The target is a DUF3168 domain-containing protein from Comamonadaceae: MSLEADFTQLIMMLCPRITPDVADVGTQTPYVIWEQVGGTSLRFLDGTAADKRRAEIQFTVWHTTRGAANALMLQIEDLLCTSTATLQAQPLGGLGAGFDDADELKGAVMSFSIWGAR

The starting antibody Fv, with residues numbered sequentially along each chain: VH: EVQLVESGGGVVQPGRSLRLSCAASGFTFSDYPMHWVRQAPGKGLEWVAVIGYDNAFKYYADSVKGRFTISRDNSKSTLYLQMNNLRAEDTAVYYCARMEGEYYSYTGDPYFYLDYWGQGTLVTVSS VL: QSVLTQPPSVSAAPGQKVTISCSGSSSNIGDNSVSWYQQLPGTAPKLLIYDNNKRPSGIPDRFSGSKSGTSATLGITGLQTGDEADYYCGTWDSSLLGWVFGGGTKLTVL

A model of the two together, with the target as the first chain:
Amino acid sequence: MSLEADFTQLIMMLCPRITPDVADVGTQTPYVIWEQVGGTSLRFLDGTAADKRRAEIQFTVWHTTRGAANALMLQIEDLLCTSTATLQAQPLGGLGAGFDDADELKGAVMSFSIWGAR
Amino acid sequence: EVQLVESGGGVVQPGRSLRLSCAASGFTFSDYPMHWVRQAPGKGLEWVAVIGYDNAFKYYADSVKGRFTISRDNSKSTLYLQMNNLRAEDTAVYYCARMEGEYYSYTGDPYFYLDYWGQGTLVTVSS
Amino acid sequence: QSVLTQPPSVSAAPGQKVTISCSGSSSNIGDNSVSWYQQLPGTAPKLLIYDNNKRPSGIPDRFSGSKSGTSATLGITGLQTGDEADYYCGTWDSSLLGWVFGGGTKLTVL
């Protein structure tokens, strides 16, 4: 199972609505968006893939209040960074903020370096 | 194939402690969250606790918070339930259950389900 | 005391149909797929229906499930005496961060 599937299954326990890139129109809050913003692929000299890679993933939690958005993001950080069975994650910075003017949503943004299954 | 075998049940006095184990085989244990579920004699199923893929994610039913501790040892494919300060209302058959689930990228609810269950171990708390 | 509400019992004759309801809330059935469990007398529960309406291998198609809003329904057609069991609905609850069950429904085939 890929590292994307692994962090998705982990985060789904905290928030059932997690999708890559964009959420469907009408998605109920809270929801989590993720986007790969970098990473490293590992290959052997014969061109075959290693069974591990590193991805840089940005998560955004959308919620109705700043406090709730921040709280869920901090739960995600704690879960990703303390869970070591299927992946290893490290924050690439601190908690950021977002705002969706159209729906008046509050965003909490954090990026991670995640090492896991290809 | 997939097997879950509980052990460690018995008769104990109120206020005492007991540790249950659930030995897993036939699958990669660390890939699955696990649950303890109990059933008092003649009663329905009562969820007790969940543990994620390692010892990081743990949640408990209100009836056992502060008294019970769920844990796992992935190197031994074993789930544990430490039960402290036992009460008469803790008398039940205790099942371990594996939680399966799949990712949906666009729509729908997450679908978690308890696909394999052990046969249970009886805990009786009486004077 | 159960988080999800089920009728305590249902009954019907062999060959007939029954339905078993399960009522919850937005944080459980509303947010998450429902599964159903059959417990035959003296045995451990067994998965019967998952993802609202899907059957594991070995479960006949006379067992069916559905979900609407915060409620779910188990349907059983062609009742057999071997279907006498307790039936439980269950789902993840996103607010509790744990599993919840209905109180169970005893099916009697008369």

All structures and binding outcomes described here are computed predictions rather than measurements.

## Trial 1: heavy-chain F57R

Heavy-chain F57, in CDR-H2, lay against the target's helical residues M13, L14 and L79. Replacing it with arginine was predicted to impair binding, and the starting design remained the current lead. The variant could not be placed reliably, but a charged side chain is probably a poor partner for so hydrophobic a patch.

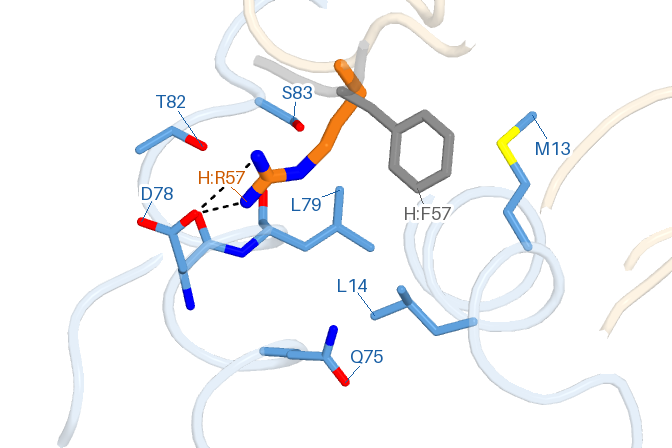
Heavy-chain F57R, with the old side chain in gray, the new one in orange and target residues, including M13, L14 and L79, in blue. These views use one predicted model apiece and draw its polar contacts as dashes; the text goes by what most predictions agree on, which may be fewer bonds.

## Trial 2: heavy-chain P110Y

In CDR-H3, heavy-chain P110 rested on target M12 and P16. With tyrosine there, predicted affinity decreased, and the substitution was dropped. No dependable binding geometry emerged. Tyrosine may have been too bulky, or the loop may have needed proline's backbone constraint.

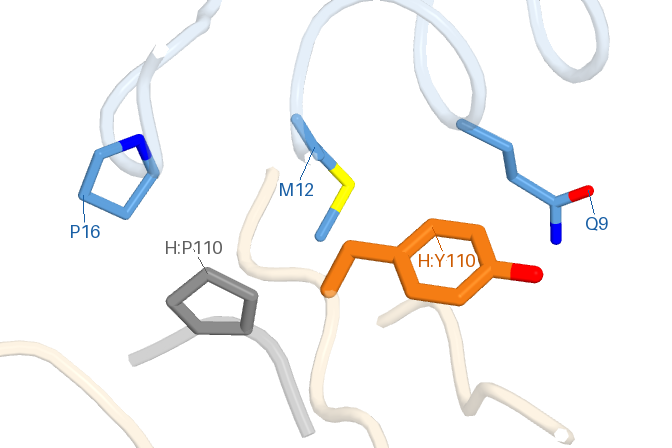
Heavy-chain P110Y, laid onto the earlier design's pose, with target Q9, M12 and P16.

## Trial 3: heavy-chain Y103A/F112L

Both substitutions removed aromatic rings from CDR-H3, where Y103 grazed target M12 and F112 packed against it. The variant was less likely to bind, by the model, and was set aside. Its position on the target was uncertain. Thinner cover over M12 is a plausible cause, though neither change can be blamed individually.

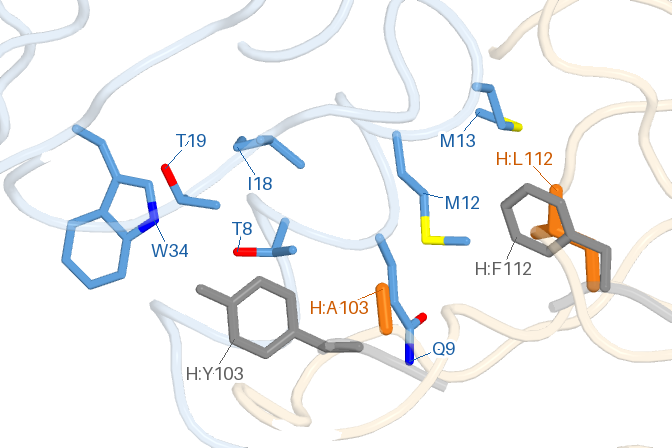
Heavy-chain Y103A/F112L, with target residues including T8, Q9, M12 and M13.

## Trial 4: heavy-chain P33F/E102D

Heavy-chain P33, in CDR-H1, touched target M13, while E102 in CDR-H3 had no consistent partner on the target. Together the substitutions were predicted to weaken binding, so neither was kept. The modelled complex was too uncertain to interpret. Phenylalanine might have crowded M13, but the shorter acid at 102 could also have disturbed its loop.

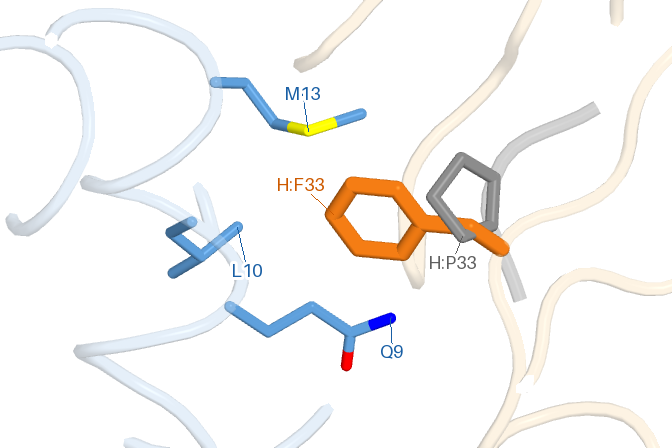
Heavy-chain P33F beside target Q9, L10 and M13.

## Trial 5: heavy-chain A56N

The methyl group of heavy-chain A56, in CDR-H2, sat against target T82 at the end of a helix. Predicted affinity fell with asparagine, and the starting design stayed in place. Without a trustworthy pose the reason is speculative, but a larger, polar amide may not have suited this close approach.

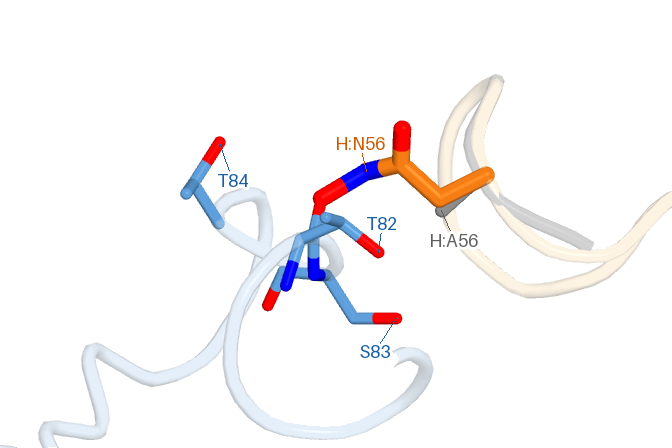
Heavy-chain A56N near target T82, S83 and T84.

## Trial 6: light-chain S94F

Light-chain S94, in CDR-L3, contacted only target P16. Phenylalanine was predicted to improve binding greatly, and this variant became the current lead.

The ring spread across target M13, L14, C15 and P16, where the helix runs into a loop. The antibody also shifted, bringing heavy-chain Y103 firmly onto target M12 and taking heavy-chain D54 away from target S83. The likeliest explanation is that phenylalanine buried a nonpolar surface that the small, polar serine had left mostly uncovered.

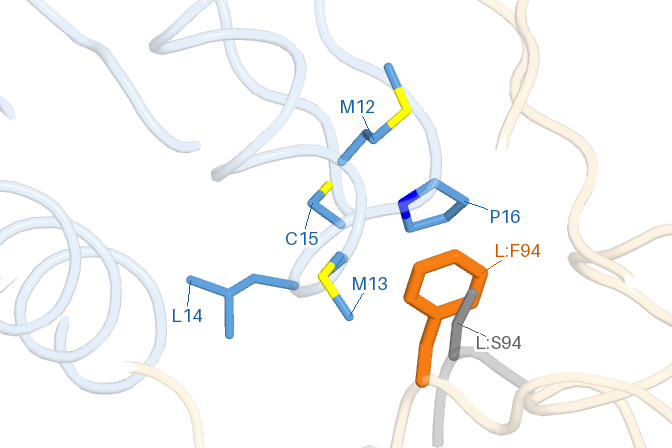
Light-chain S94F with target M12, M13, L14, C15 and P16.

## Trial 7: heavy-chain F57P

In the current lead, heavy-chain F57 still covered target M13, L14 and L79. Exchanging it for proline was predicted to weaken binding, and phenylalanine was retained.

Proline reached M13 and L79 but not L14, and the antibody settled differently. Heavy-chain V50 and Y59 moved onto target M13, but heavy-chain P33 left it. Heavy-chain Y53 also lost target L10, and heavy-chain D54 lost its hydrogen bond to the target T84 backbone. Taken with the arginine result, this suggested that the site needs a side chain both large and hydrophobic.

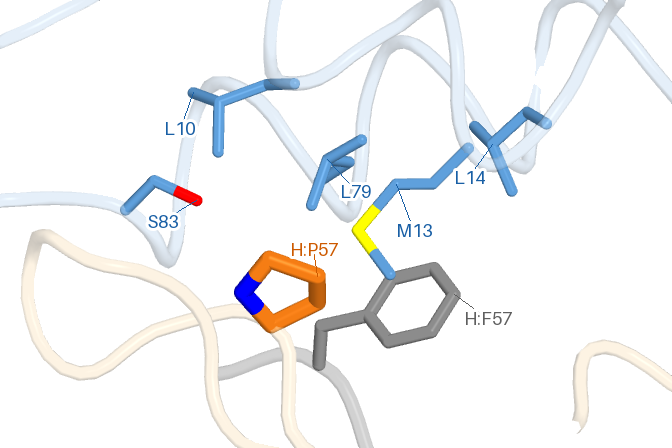
Heavy-chain F57P with target L10, M13, L14, L79 and S83.

## Trial 8: heavy-chain V50F/F112W

This trial enlarged heavy-chain V50, a CDR-H2 residue in marginal contact with target M13, and heavy-chain F112, which lay on target M12. Predicted affinity fell sharply, and the pair was discarded. The model found no convincing arrangement for the complex. Extra bulk may have overfilled the space around these methionines, although either substitution alone could have been responsible.

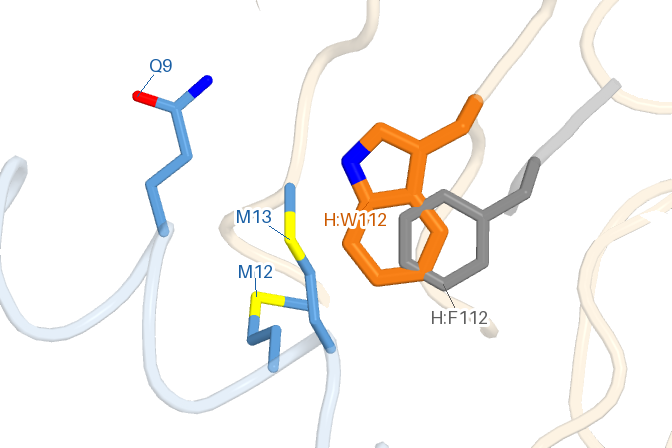
Heavy-chain F112W beside target Q9, M12 and M13.

## Trial 9: heavy-chain E102K/G108Y

Within CDR-H3, E102 made no lasting contact with the target, and G108 only brushed target I18. Predicted affinity rose with the two substitutions, and both joined light-chain S94F in the current lead.

Heavy-chain Y108 packed on T19 and P20 in a target strand, whereas heavy-chain K102 just skimmed target M12. A ring lying against threonine and proline offers the more obvious explanation, since glycine had no side chain to bury there. The charge reversal at 102 came with it, however, so the credit cannot be divided.

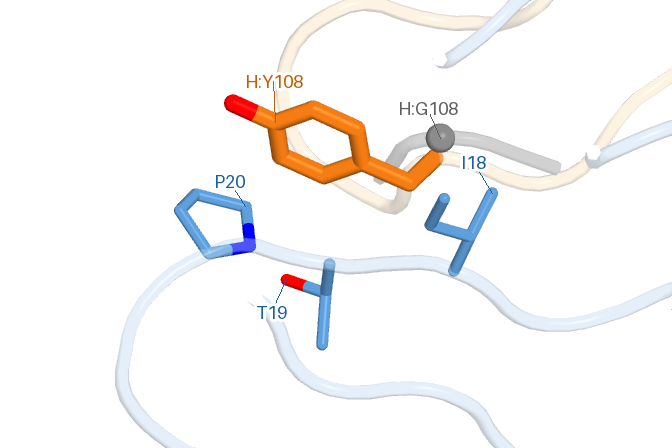
Heavy-chain G108Y with target I18, T19 and P20.

## Trial 10: heavy-chain F112M

By now heavy-chain F112 touched both M12 and M13 of the target. Methionine at this position was predicted to impair binding and was not adopted.

The new side chain held on to target M13 but lost M12, and heavy-chain P33 slipped off M13. Hydrophobicity alone seemed insufficient: a flat, rigid ring probably bridged the target's methionines better than a flexible chain. The leucine and tryptophan variants were consistent with a preference for phenylalanine, though each had carried a second substitution.

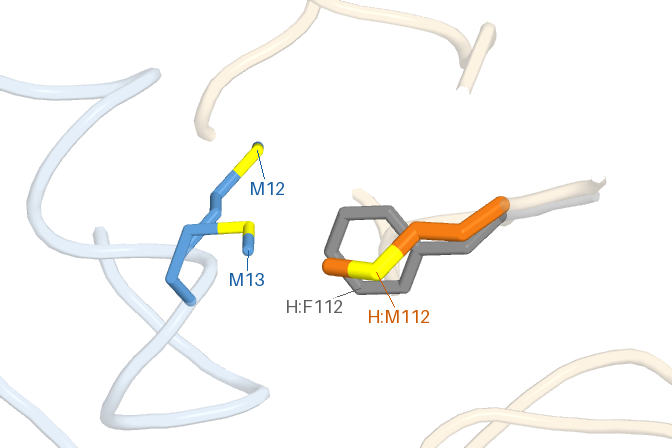
Heavy-chain F112M with target M12 and M13.

## Trial 11: heavy-chain P33V

Heavy-chain P33, which leaned on target M13, was changed to valine. Predicted affinity was essentially unchanged, and the current lead kept its proline. Valine made the same contact, suggesting that a compact nonpolar side chain was enough here. That would also fit the earlier result with the much larger phenylalanine, without establishing its cause.

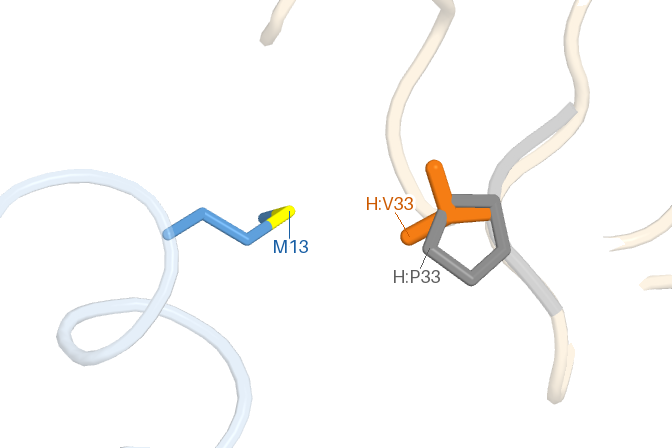
Heavy-chain P33V next to target M13.

## Trial 12: heavy-chain Y108R

Arginine replaced heavy-chain Y108, which had been lying on target T19 and P20. By the model, the variant was less likely to bind, so tyrosine stayed.

Arginine found no stable partner on the target. Heavy-chain Y53 gained a hydrogen bond to target Q9, but heavy-chain F112 lost touch with target M13. Because heavy-chain K102 was present in both designs, the comparison supported a role for the tyrosine itself, whose ring presumably suited the strand better than a long, charged side chain.

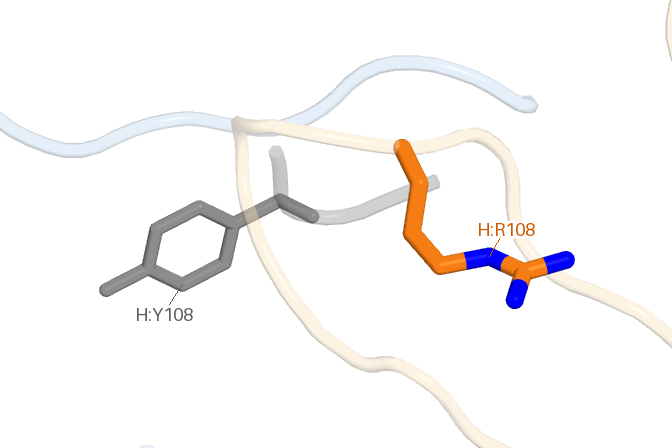
Heavy-chain Y108R, with the old binder laid onto the new pose and no target residue close enough to be drawn.

## Trial 13: heavy-chain G101A

Heavy-chain G101, in CDR-H3, made only glancing contact with target Q9 and M12. Alanine was predicted to strengthen binding, and it was carried into the current lead.

The backbone of A101 formed a hydrogen bond to target Q9, while heavy-chain P110 gave up its contact with target M12. Since the new bond came from the main chain, the methyl group probably acted indirectly, restricting a flexible stretch of loop to a shape that faced Q9.

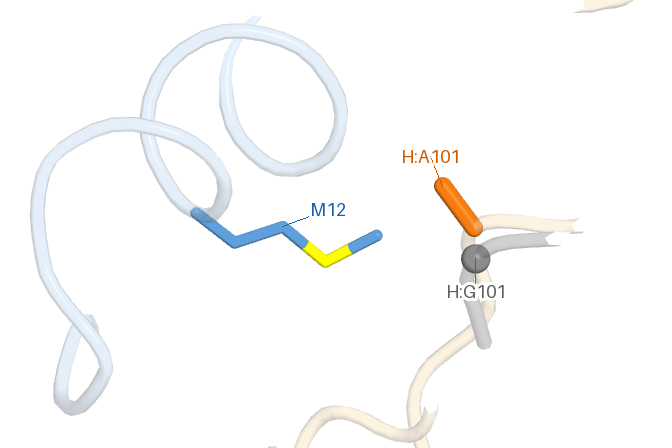
Heavy-chain G101A near target M12.

## Trial 14: heavy-chain T107L

Heavy-chain T107, also in CDR-H3, was at the fringe of target T19. Leucine left predicted affinity about where it was and was not carried forward. It made no persistent contact of its own, although heavy-chain P110 returned to target M12. Added hydrophobicity apparently offered little where the side chain had no surface to lie against.

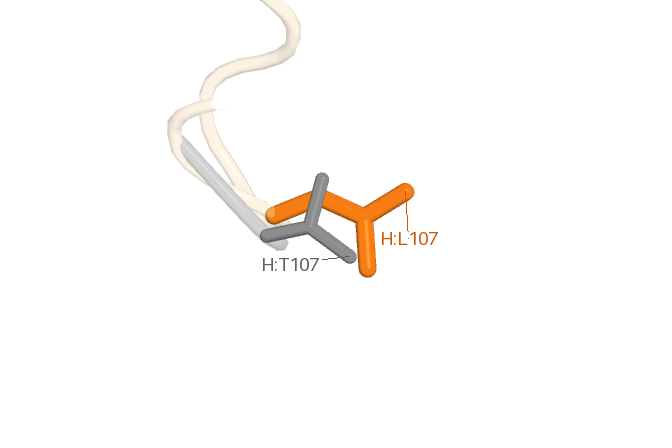
Heavy-chain T107L, with no target residue close enough to be drawn.

## Trial 15: heavy-chain D54K and light-chain W92F

Heavy-chain D54, in CDR-H2, hydrogen-bonded to the backbone of target T84 and A85 and packed on A85. Light-chain W92, in CDR-L3, both covered target M13 and hydrogen-bonded to its backbone. With the two substitutions, predicted affinity decreased steeply, and the current lead stood.

Heavy-chain K54 lay against target A85 and T86, and light-chain F92 still touched target M13, but neither made the original hydrogen bonds. Lysine cannot accept bonds from backbone amides as aspartate does, and phenylalanine lacks tryptophan's NH donor. The heavy chain also loosened, with P33, A56 and F57 losing target M13, T82 and L14, respectively. Those hydrogen bonds probably helped hold the surrounding packing in register, though the trial did not separate the two changes.

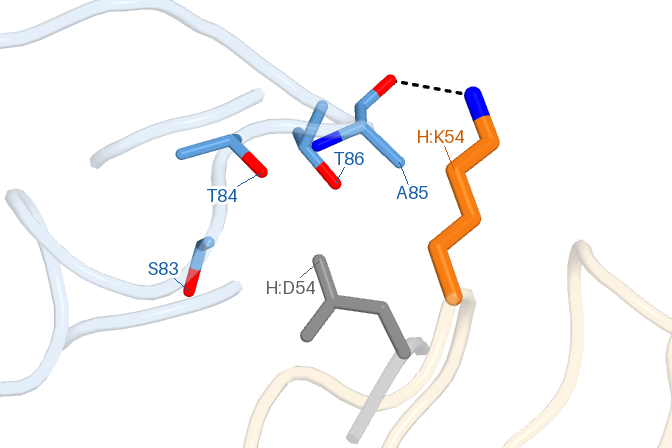
Heavy-chain D54K with target S83, T84, A85 and T86.

## The best design and the target's preferences

The best design combined heavy-chain G101A/E102K/G108Y with light-chain S94F. Its interface was modelled with confidence, and it was predicted to bind far better than the starting antibody: VH: EVQLVESGGGVVQPGRSLRLSCAASGFTFSDYPMHWVRQAPGKGLEWVAVIGYDNAFKYYADSVKGRFTISRDNSKSTLYLQMNNLRAEDTAVYYCARMEAKYYSYTYDPYFYLDYWGQGTLVTVSS VL: QSVLTQPPSVSAAPGQKVTISCSGSSSNIGDNSVSWYQQLPGTAPKLLIYDNNKRPSGIPDRFSGSKSGTSATLGITGLQTGDEADYYCGTWDFSLLGWVFGGGTKLTVL

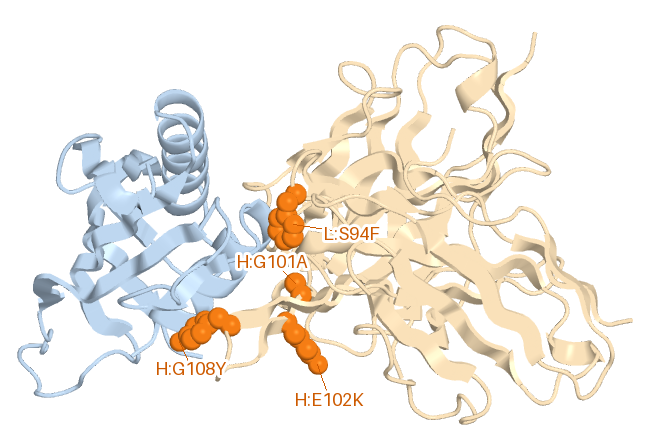
The whole final complex, with the target in pale blue, the binder in pale orange and side chains that differ from the start as orange spheres.

The predictions favored aromatic cover over the target's hydrophobic stretch from M12 to P16, centered on M13. Light-chain F94 spanned M13 through P16, heavy-chain F57 linked M13 and L14 with L79, and heavy-chain F112 bridged M12 and M13. Heavy-chain Y103 and Y108 extended that cover to target T8 and to the strand at T19 and P20. Between the rings, the model preferred compact heavy-chain residues: proline or valine at 33, alanine at 56 and 101, and proline at 110.

Polar contacts framed this core. The favored design kept heavy-chain D54 and light-chain W92 bonded to the target backbone, the heavy-chain A101 backbone bonded to target Q9 and heavy-chain Y59 bonded to target Q75, while light-chain D31 formed a salt bridge with target R17. The predictions argued against arginine in place of the rings at heavy-chain 57 and 108, and against smaller side chains at heavy-chain 57 and 112. Paired substitutions suggested, less directly, avoiding extra bulk around the target's methionines and the loss of hydrogen bonds to its backbone.